# A nanobody against a Hyphomicrobiales transcriptional regulatory protein

The target is a transcriptional regulatory protein from Hyphomicrobiales.

Target sequence: MKRLEENGAIEKYVAVLNHANLGYNNIAFVEITLDKHDDKVLDRFGTALSRIPEVMEAYLVTGDYDYLIKVVVRDTDHYERFLRQSLYRIPGIRQSRTTFGLRTLKRQISIDPSKAGPP

Starting nanobody: EVQLVESGGGLVQTGGSLRLSCTASGSISDFLSLGWYRQVPGTQYELVAGITDDGYTFYEDSVKGRFTISRDNAKNTLYLQMNSLKPEDTGMYYCAGINYPTEESSWGQGTQVTVSS

Every structure and binding outcome described here comes from computation, not from measurement.

## The CDR loops and the target's helical face

Trial 1 makes the binder substitutions Asp54Arg, Tyr56Thr and Tyr100Ala (numbering is sequential along each chain). In CDR2, Asp54 forms a salt bridge with target Arg89 and Tyr56 lies against it, while Tyr100 in CDR3 covers target Glu80 and Leu83. The set is predicted to impair binding severely, and no reliable bound arrangement emerges. Charge reversal beside an arginine is a likely cause, though removing two aromatic rings could also contribute.

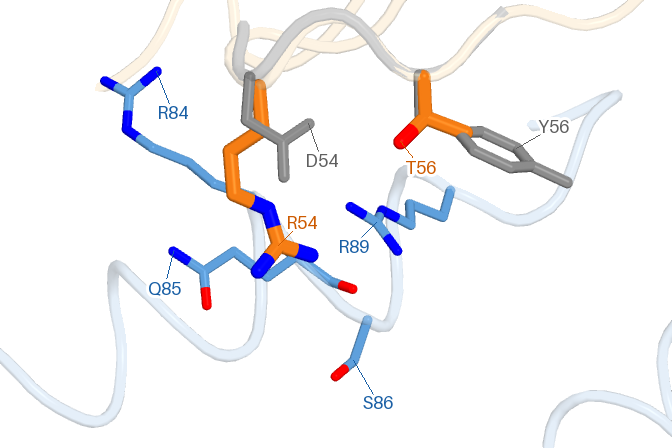
Asp54Arg and Tyr56Thr overlaid on the starting pose near target Arg84 and Arg89, with old side chains gray, new ones orange and target residues blue. Each close-up shows one of several predicted models, with close polar atoms joined by dashes; the text follows the consensus of the predictions, so the two can differ.

Trial 2 returns to the starting design with Asp30Ala, Phe31Val and Ser33Pro in CDR1. Asp30 grazes target Arg84, the Phe31 backbone hydrogen-bonds to that arginine, and Ser33 rests against target Tyr88. Binding is predicted to be greatly impaired, with the nanobody's placement left uncertain. Proline restricts the backbone and removes an amide hydrogen, so it may distort the end of the loop.

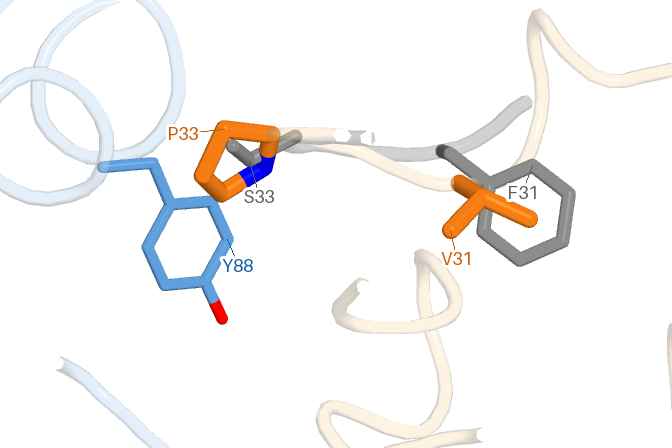
Ser33Pro and Phe31Val beside target Tyr88.

Trial 3 combines Phe31Glu, Ile98Val and Ser105Arg. Phe31 provides the backbone bond to target Arg84, Ile98 contacts target Tyr88, and Ser105 hydrogen-bonds to the backbone of target Arg94. These substitutions are predicted to impair binding sharply, and there is no trustworthy complex to inspect. The shorter valine might cover the target's tyrosine less well, but its effect cannot be separated from those of the two new charges.

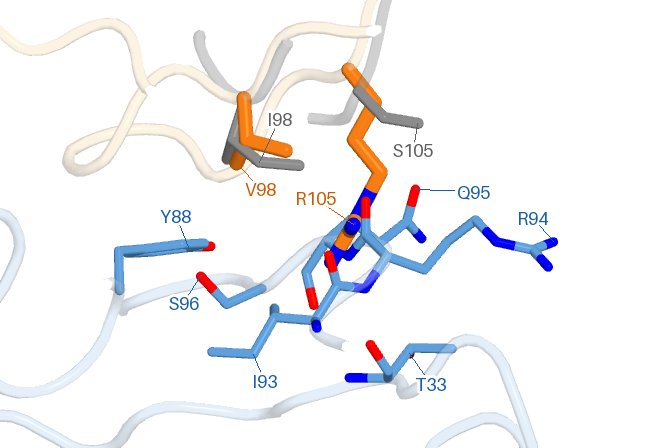
Ser105Arg and Ile98Val superimposed on the starting pose, near target Tyr88, Arg94 and Gln95.

Trial 4 introduces Phe31Met, Asp53Tyr and Tyr56Phe. Phe31 and Asp53 both engage target Arg84, the first through its backbone and the second through packing and a salt bridge, while Tyr56 leans on target Arg89. The combination is predicted to improve binding, and all three substitutions pass into the incumbent, the best design so far.

Tyr53 gives up the salt bridge but still lies against target Arg84, and it hydrogen-bonds to target Gln85. Phe56 keeps the contact with target Arg89, Met31 only brushes target Arg84, and the unchanged Ile98 now also reaches target Arg94. Aromatic rings pair well with arginine's flat, charged head, which may explain why the salt bridge can be spared, although no single substitution can take the credit.

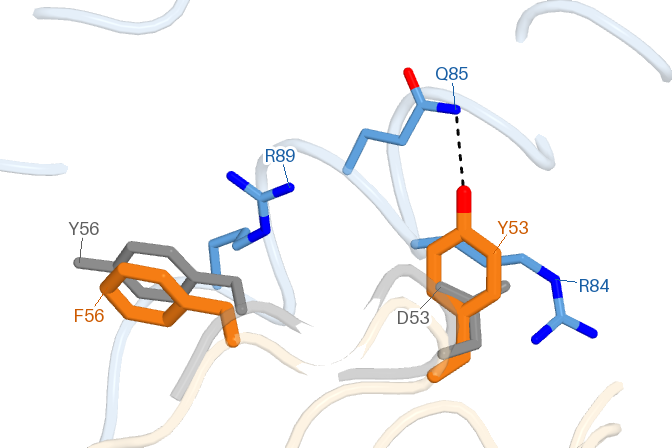
Asp53Tyr and Tyr56Phe with target Arg84, Gln85 and Arg89.

## The surface around target Tyr88, Arg89 and Pro91

Trial 5 applies Phe58Val and Ile98Ser to the new incumbent. Phe58 sits against target Pro91, and Ile98 against target Tyr88 and Arg94. The pair is predicted to impair binding heavily, leaving no dependable pose. Both side chains shrink and one turns polar, so lost hydrophobic contact is a reasonable inference.

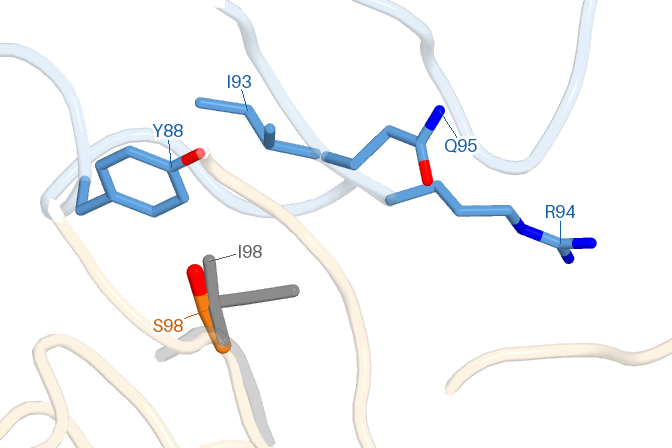
Ile98Ser placed on the incumbent's pose, near target Tyr88 and Arg94.

In trial 6 the substitutions are Thr52Val, Phe58Trp and Glu103His. Thr52 touches target Arg89, and Phe58 target Pro91. Glu103 hydrogen-bonds to target Tyr79, Ser96 and Thr98, contacts target Leu83, and pairs backbone to backbone with target Ser96. A large impairment of binding is predicted, and the new contacts cannot be established. Histidine probably cannot reproduce a carboxylate's network of bonds, though the lost hydroxyl at binder position 52 and the larger ring at 58 may matter too.

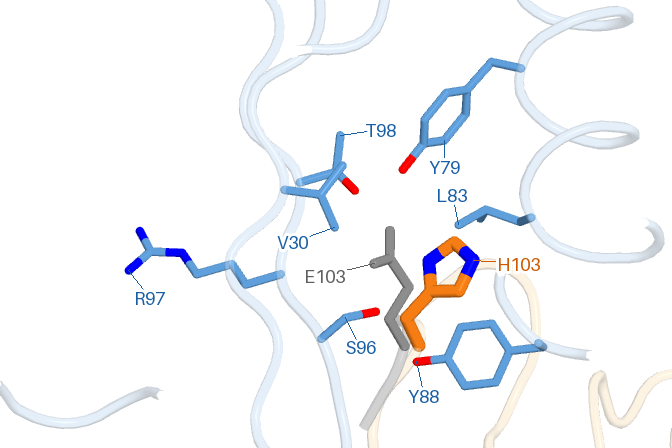
Glu103His overlaid on the incumbent's pose among target Tyr79, Leu83, Ser96 and Thr98.

Trial 7 alters CDR1 with Ser29Asp, Leu32Met and Ser33Gly. Ser29 has no consistent partner and Ser33 now only skims target Tyr88, whereas Leu32 nestles among target Leu83, Arg84 and Tyr88. Together they are predicted to impair binding severely, and the binder takes up no convincing position. Methionine may fill that space less snugly than branched leucine, and glycine may loosen the loop.

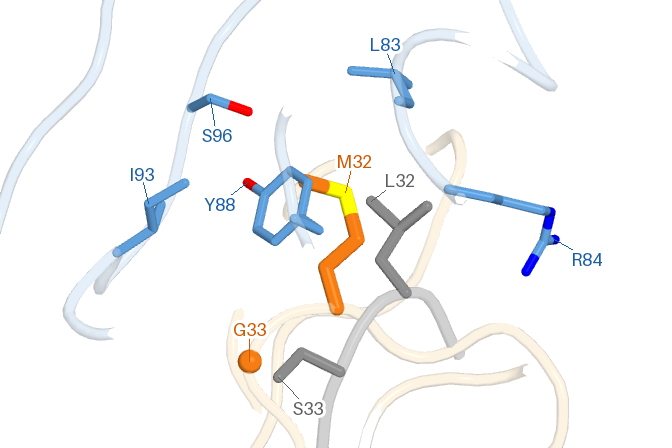
Leu32Met and Ser33Gly set on the incumbent's pose beside target Leu83, Arg84 and Tyr88.

Trial 8 pairs Thr52Met with Asp54Glu. Both original residues meet target Arg89, Thr52 by packing and Asp54 by a salt bridge. Predicted binding is greatly impaired, and the geometry of the complex is unresolved. Since the negative charge is retained and both side chains lengthen, the result suggests that fit around this arginine matters as well as charge.

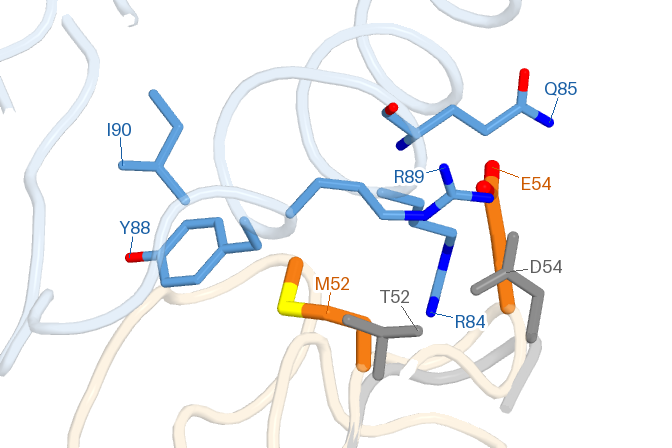
Thr52Met and Asp54Glu superimposed on the incumbent's pose around target Tyr88 and Arg89.

Trial 9 brings together Leu32Phe, Phe56His and Ile98Glu. Leu32 contacts target Leu83, Arg84 and Tyr88, Phe56 lies along target Arg89, and Ile98 meets target Tyr88 and Arg94. This set is predicted to impair binding drastically and yields no credible bound structure. Phenylalanine could crowd the leucine's site, histidine offers less nonpolar surface, and glutamate would be costly to bury in place of isoleucine.

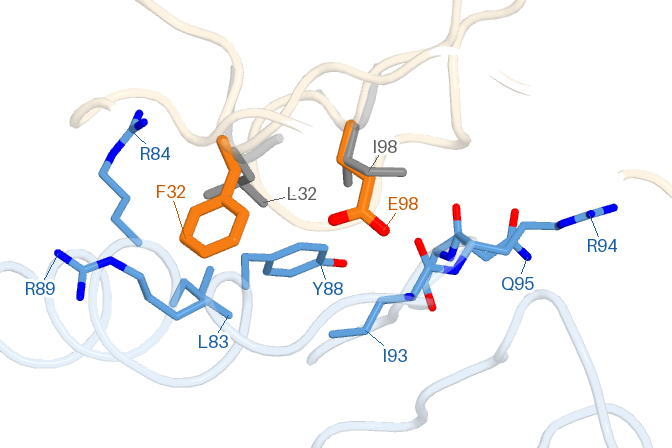
Leu32Phe and Ile98Glu laid over the incumbent's pose, with target Leu83, Tyr88 and Arg94.

Ser29Pro, Leu32Gly and Asp54Glu make up trial 10. Ser29 holds no lasting contact, Leu32 sits among target Leu83, Arg84 and Tyr88, and Asp54 pairs with target Arg89. The prediction is that they impair binding sharply, with no clear docking arrangement. Glycine removes the leucine's packing surface altogether, a plausible cause, although the proline and the longer acid remain suspects.

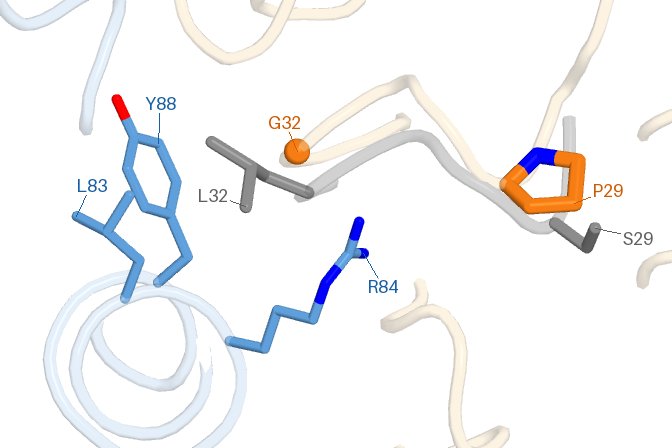
Leu32Gly and Ser29Pro overlaid on the incumbent's pose near target Leu83, Arg84 and Tyr88.

Trial 11 tests Ser29Ile and Thr52Trp. Of the two original residues, only Thr52 has a steady partner, target Arg89. The substitutions are predicted to impair binding strongly, and the variant cannot be placed with confidence. Tryptophan may simply be too large. Like the valine and methionine tried here earlier, it also lacks threonine's hydroxyl, but none of the three is tested alone.

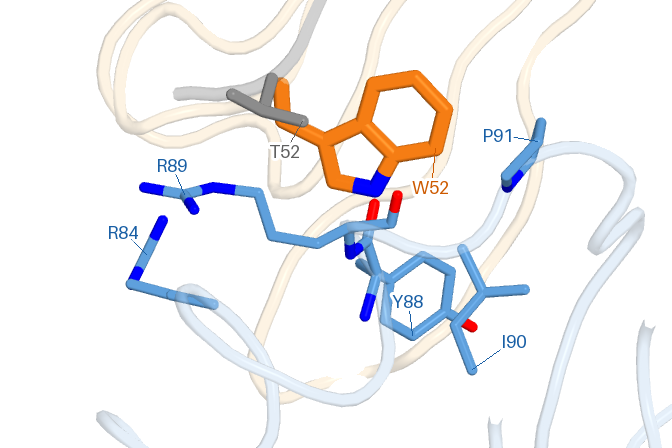
Thr52Trp placed on the incumbent's pose beside target Tyr88, Arg89 and Pro91.

## CDR3 and the target's strand

Trial 12 makes Glu104Gln and Ser105Pro. In the incumbent, Glu104 lightly touches target Gln95 and Ser96, and Ser105 has only glancing contact with target Arg94 and Gln95. Binding is predicted to improve, and both substitutions join the incumbent.

Gln104 and Pro105 now both rest against target Gln95, and Gln104 hydrogen-bonds to the backbone of target Ser96, while Ile98 loses its contact with target Arg94. Unlike glutamate, glutamine can donate a hydrogen bond and has no charge to bury, which suits a place beside a strand's backbone. Proline may help by steadying the loop. Either or both could account for the gain.

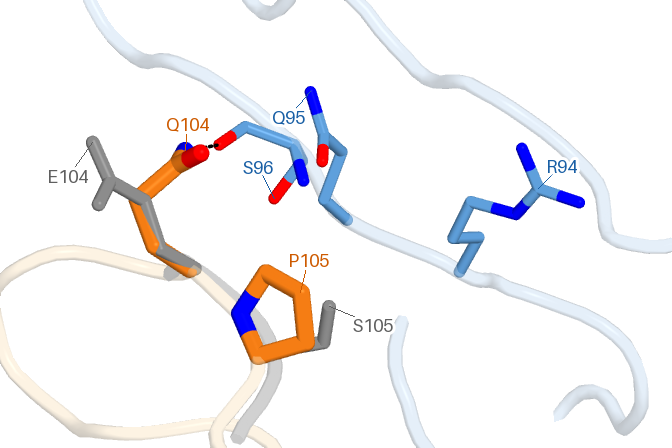
Glu104Gln and Ser105Pro alongside target Arg94, Gln95 and Ser96.

Trial 13 adds Leu32Phe and Glu103Leu to this incumbent. Leu32 lies against target Leu83, Arg84 and Tyr88, while Glu103 hydrogen-bonds to target Tyr79, Ser96 and Thr98. The pair is predicted to impair binding severely, and no reliable interface remains to examine. A leucine side chain cannot form those hydrogen bonds, which is a likely cost, and phenylalanine may again be too bulky at binder position 32.

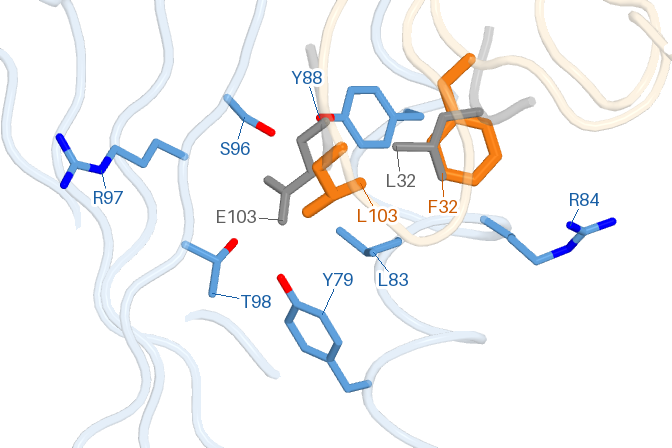
Glu103Leu and Leu32Phe with target Tyr79, Leu83, Tyr88, Ser96 and Thr98.

## The binder's aromatic contacts and their neighbours

Trial 14 consists of Phe58Gln, Tyr100Ile and Gln104Tyr. Phe58 contacts target Pro91, Tyr100 covers target Glu80 and Leu83, and Gln104 engages target Gln95 and the backbone of target Ser96. These are predicted to impair binding by a wide margin.

All three new residues keep their predecessors' packing partners, and Gln58 even adds a hydrogen bond to the backbone of target Gly92. However, Tyr104 lacks the bond to target Ser96, and Pro105 no longer packs against target Gln95. A looser hold on the strand may be responsible, perhaps with the loss of the rings at binder positions 58 and 100.

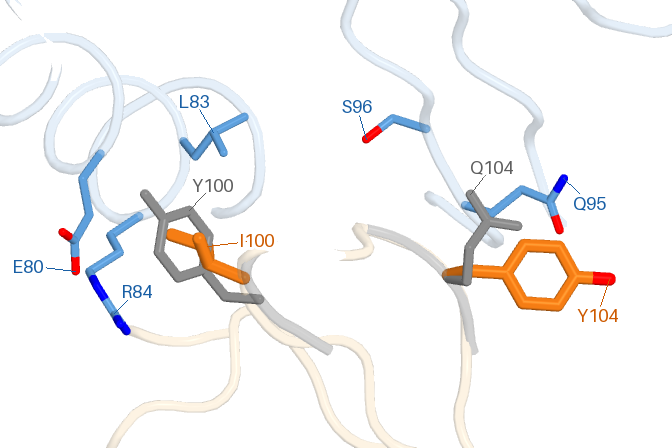
Tyr100Ile and Gln104Tyr near target Glu80, Leu83, Gln95 and Ser96.

Trial 15 tries Phe56Val, Tyr100Phe and Pro105Arg. Phe56 lies on target Arg89, Tyr100 on target Glu80 and Leu83, and Pro105 on target Gln95. The set is predicted to impair binding, though less than the previous trial's.

Phe100 preserves the tyrosine's contacts. Arg105 gains a salt bridge with target Asp35, packing against target Arg94, and hydrogen bonds to the backbone of target Ile93 and Arg94. Meanwhile Val56 scarcely reaches target Arg89, and Gln104 stops packing against target Gln95. The lost packing seems to outweigh the new polar bonds, which must compete with water.

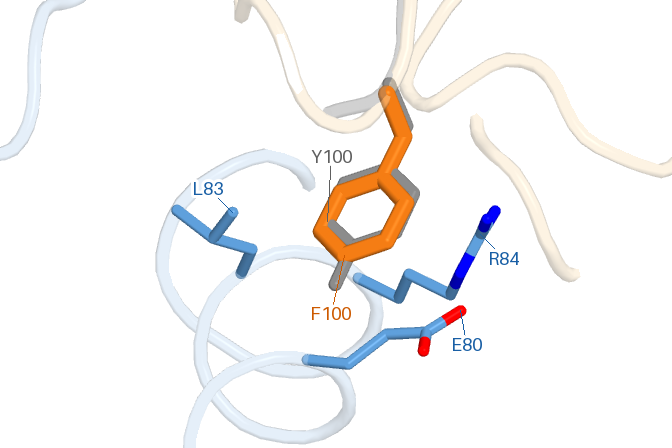
Tyr100Phe beside target Glu80, Leu83 and Arg84.

Trial 16 combines Ser29Thr and Tyr53Gln. In the incumbent, Ser29 just grazes target Arg84 and Tyr53 lies against it. They are predicted to impair binding greatly, leaving the bound orientation in doubt. Glutamine offers that arginine neither an aromatic face nor the original aspartate's charge, which may explain the result, though an effect of Thr29 cannot be excluded.

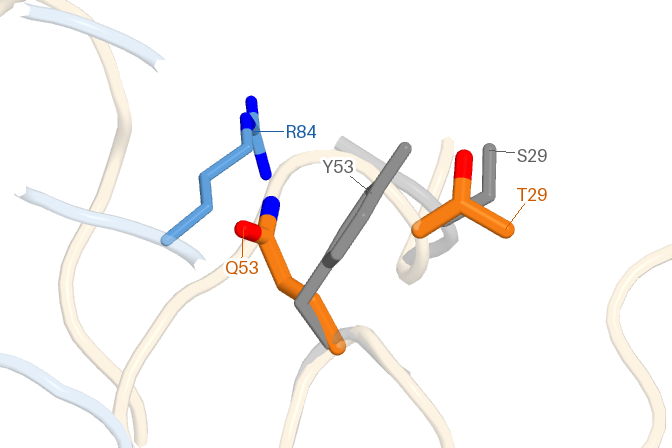
Tyr53Gln and Ser29Thr superimposed on the incumbent's pose next to target Arg84.

## The whole interface

The best design overall is the incumbent from trial 12, carrying Phe31Met, Asp53Tyr, Tyr56Phe, Glu104Gln and Ser105Pro. It is predicted to bind better than the starting nanobody, and its interface is modelled with moderate confidence.

Final nanobody: EVQLVESGGGLVQTGGSLRLSCTASGSISDMLSLGWYRQVPGTQYELVAGITYDGFTFYEDSVKGRFTISRDNAKNTLYLQMNSLKPEDTGMYYCAGINYPTEQPSWGQGTQVTVSS

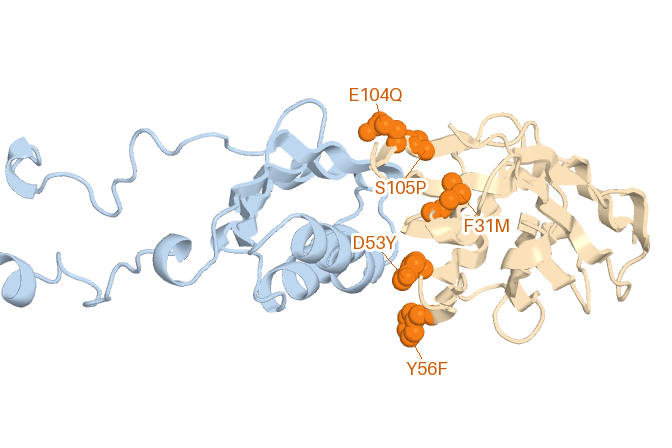
The whole final complex, with the target pale blue, the binder pale orange and side chains that differ from the start as orange spheres.

Because every trial changes several residues, the preferences of single positions are inferences. On the target's helical face, the predictions favor medium-sized aliphatic side chains, binder Leu32 and Ile98, around target Tyr88. They also favor aromatic rings: binder Tyr53 on target Arg84, Phe56 on target Arg89, Phe58 on target Pro91, and Tyr100 on target Glu80 and Leu83. The short, polar Thr52 and Asp54 complete the binder's fit around target Arg89.

Along the strand, the predictions favor a carboxylate at binder position 103 for target Tyr79, Ser96 and Thr98, followed by Gln104 and Pro105 against target Gln95. The binder's framework Tyr37 hydrogen-bonds to target Asp35 but is never varied.

The predictions argue against lengthening binder residues 52 and 54, reversing the charge at 54, resizing Leu32, shrinking or charging Ile98, and replacing Glu103. They also discourage giving up existing packing in exchange for extra hydrogen bonds or salt bridges.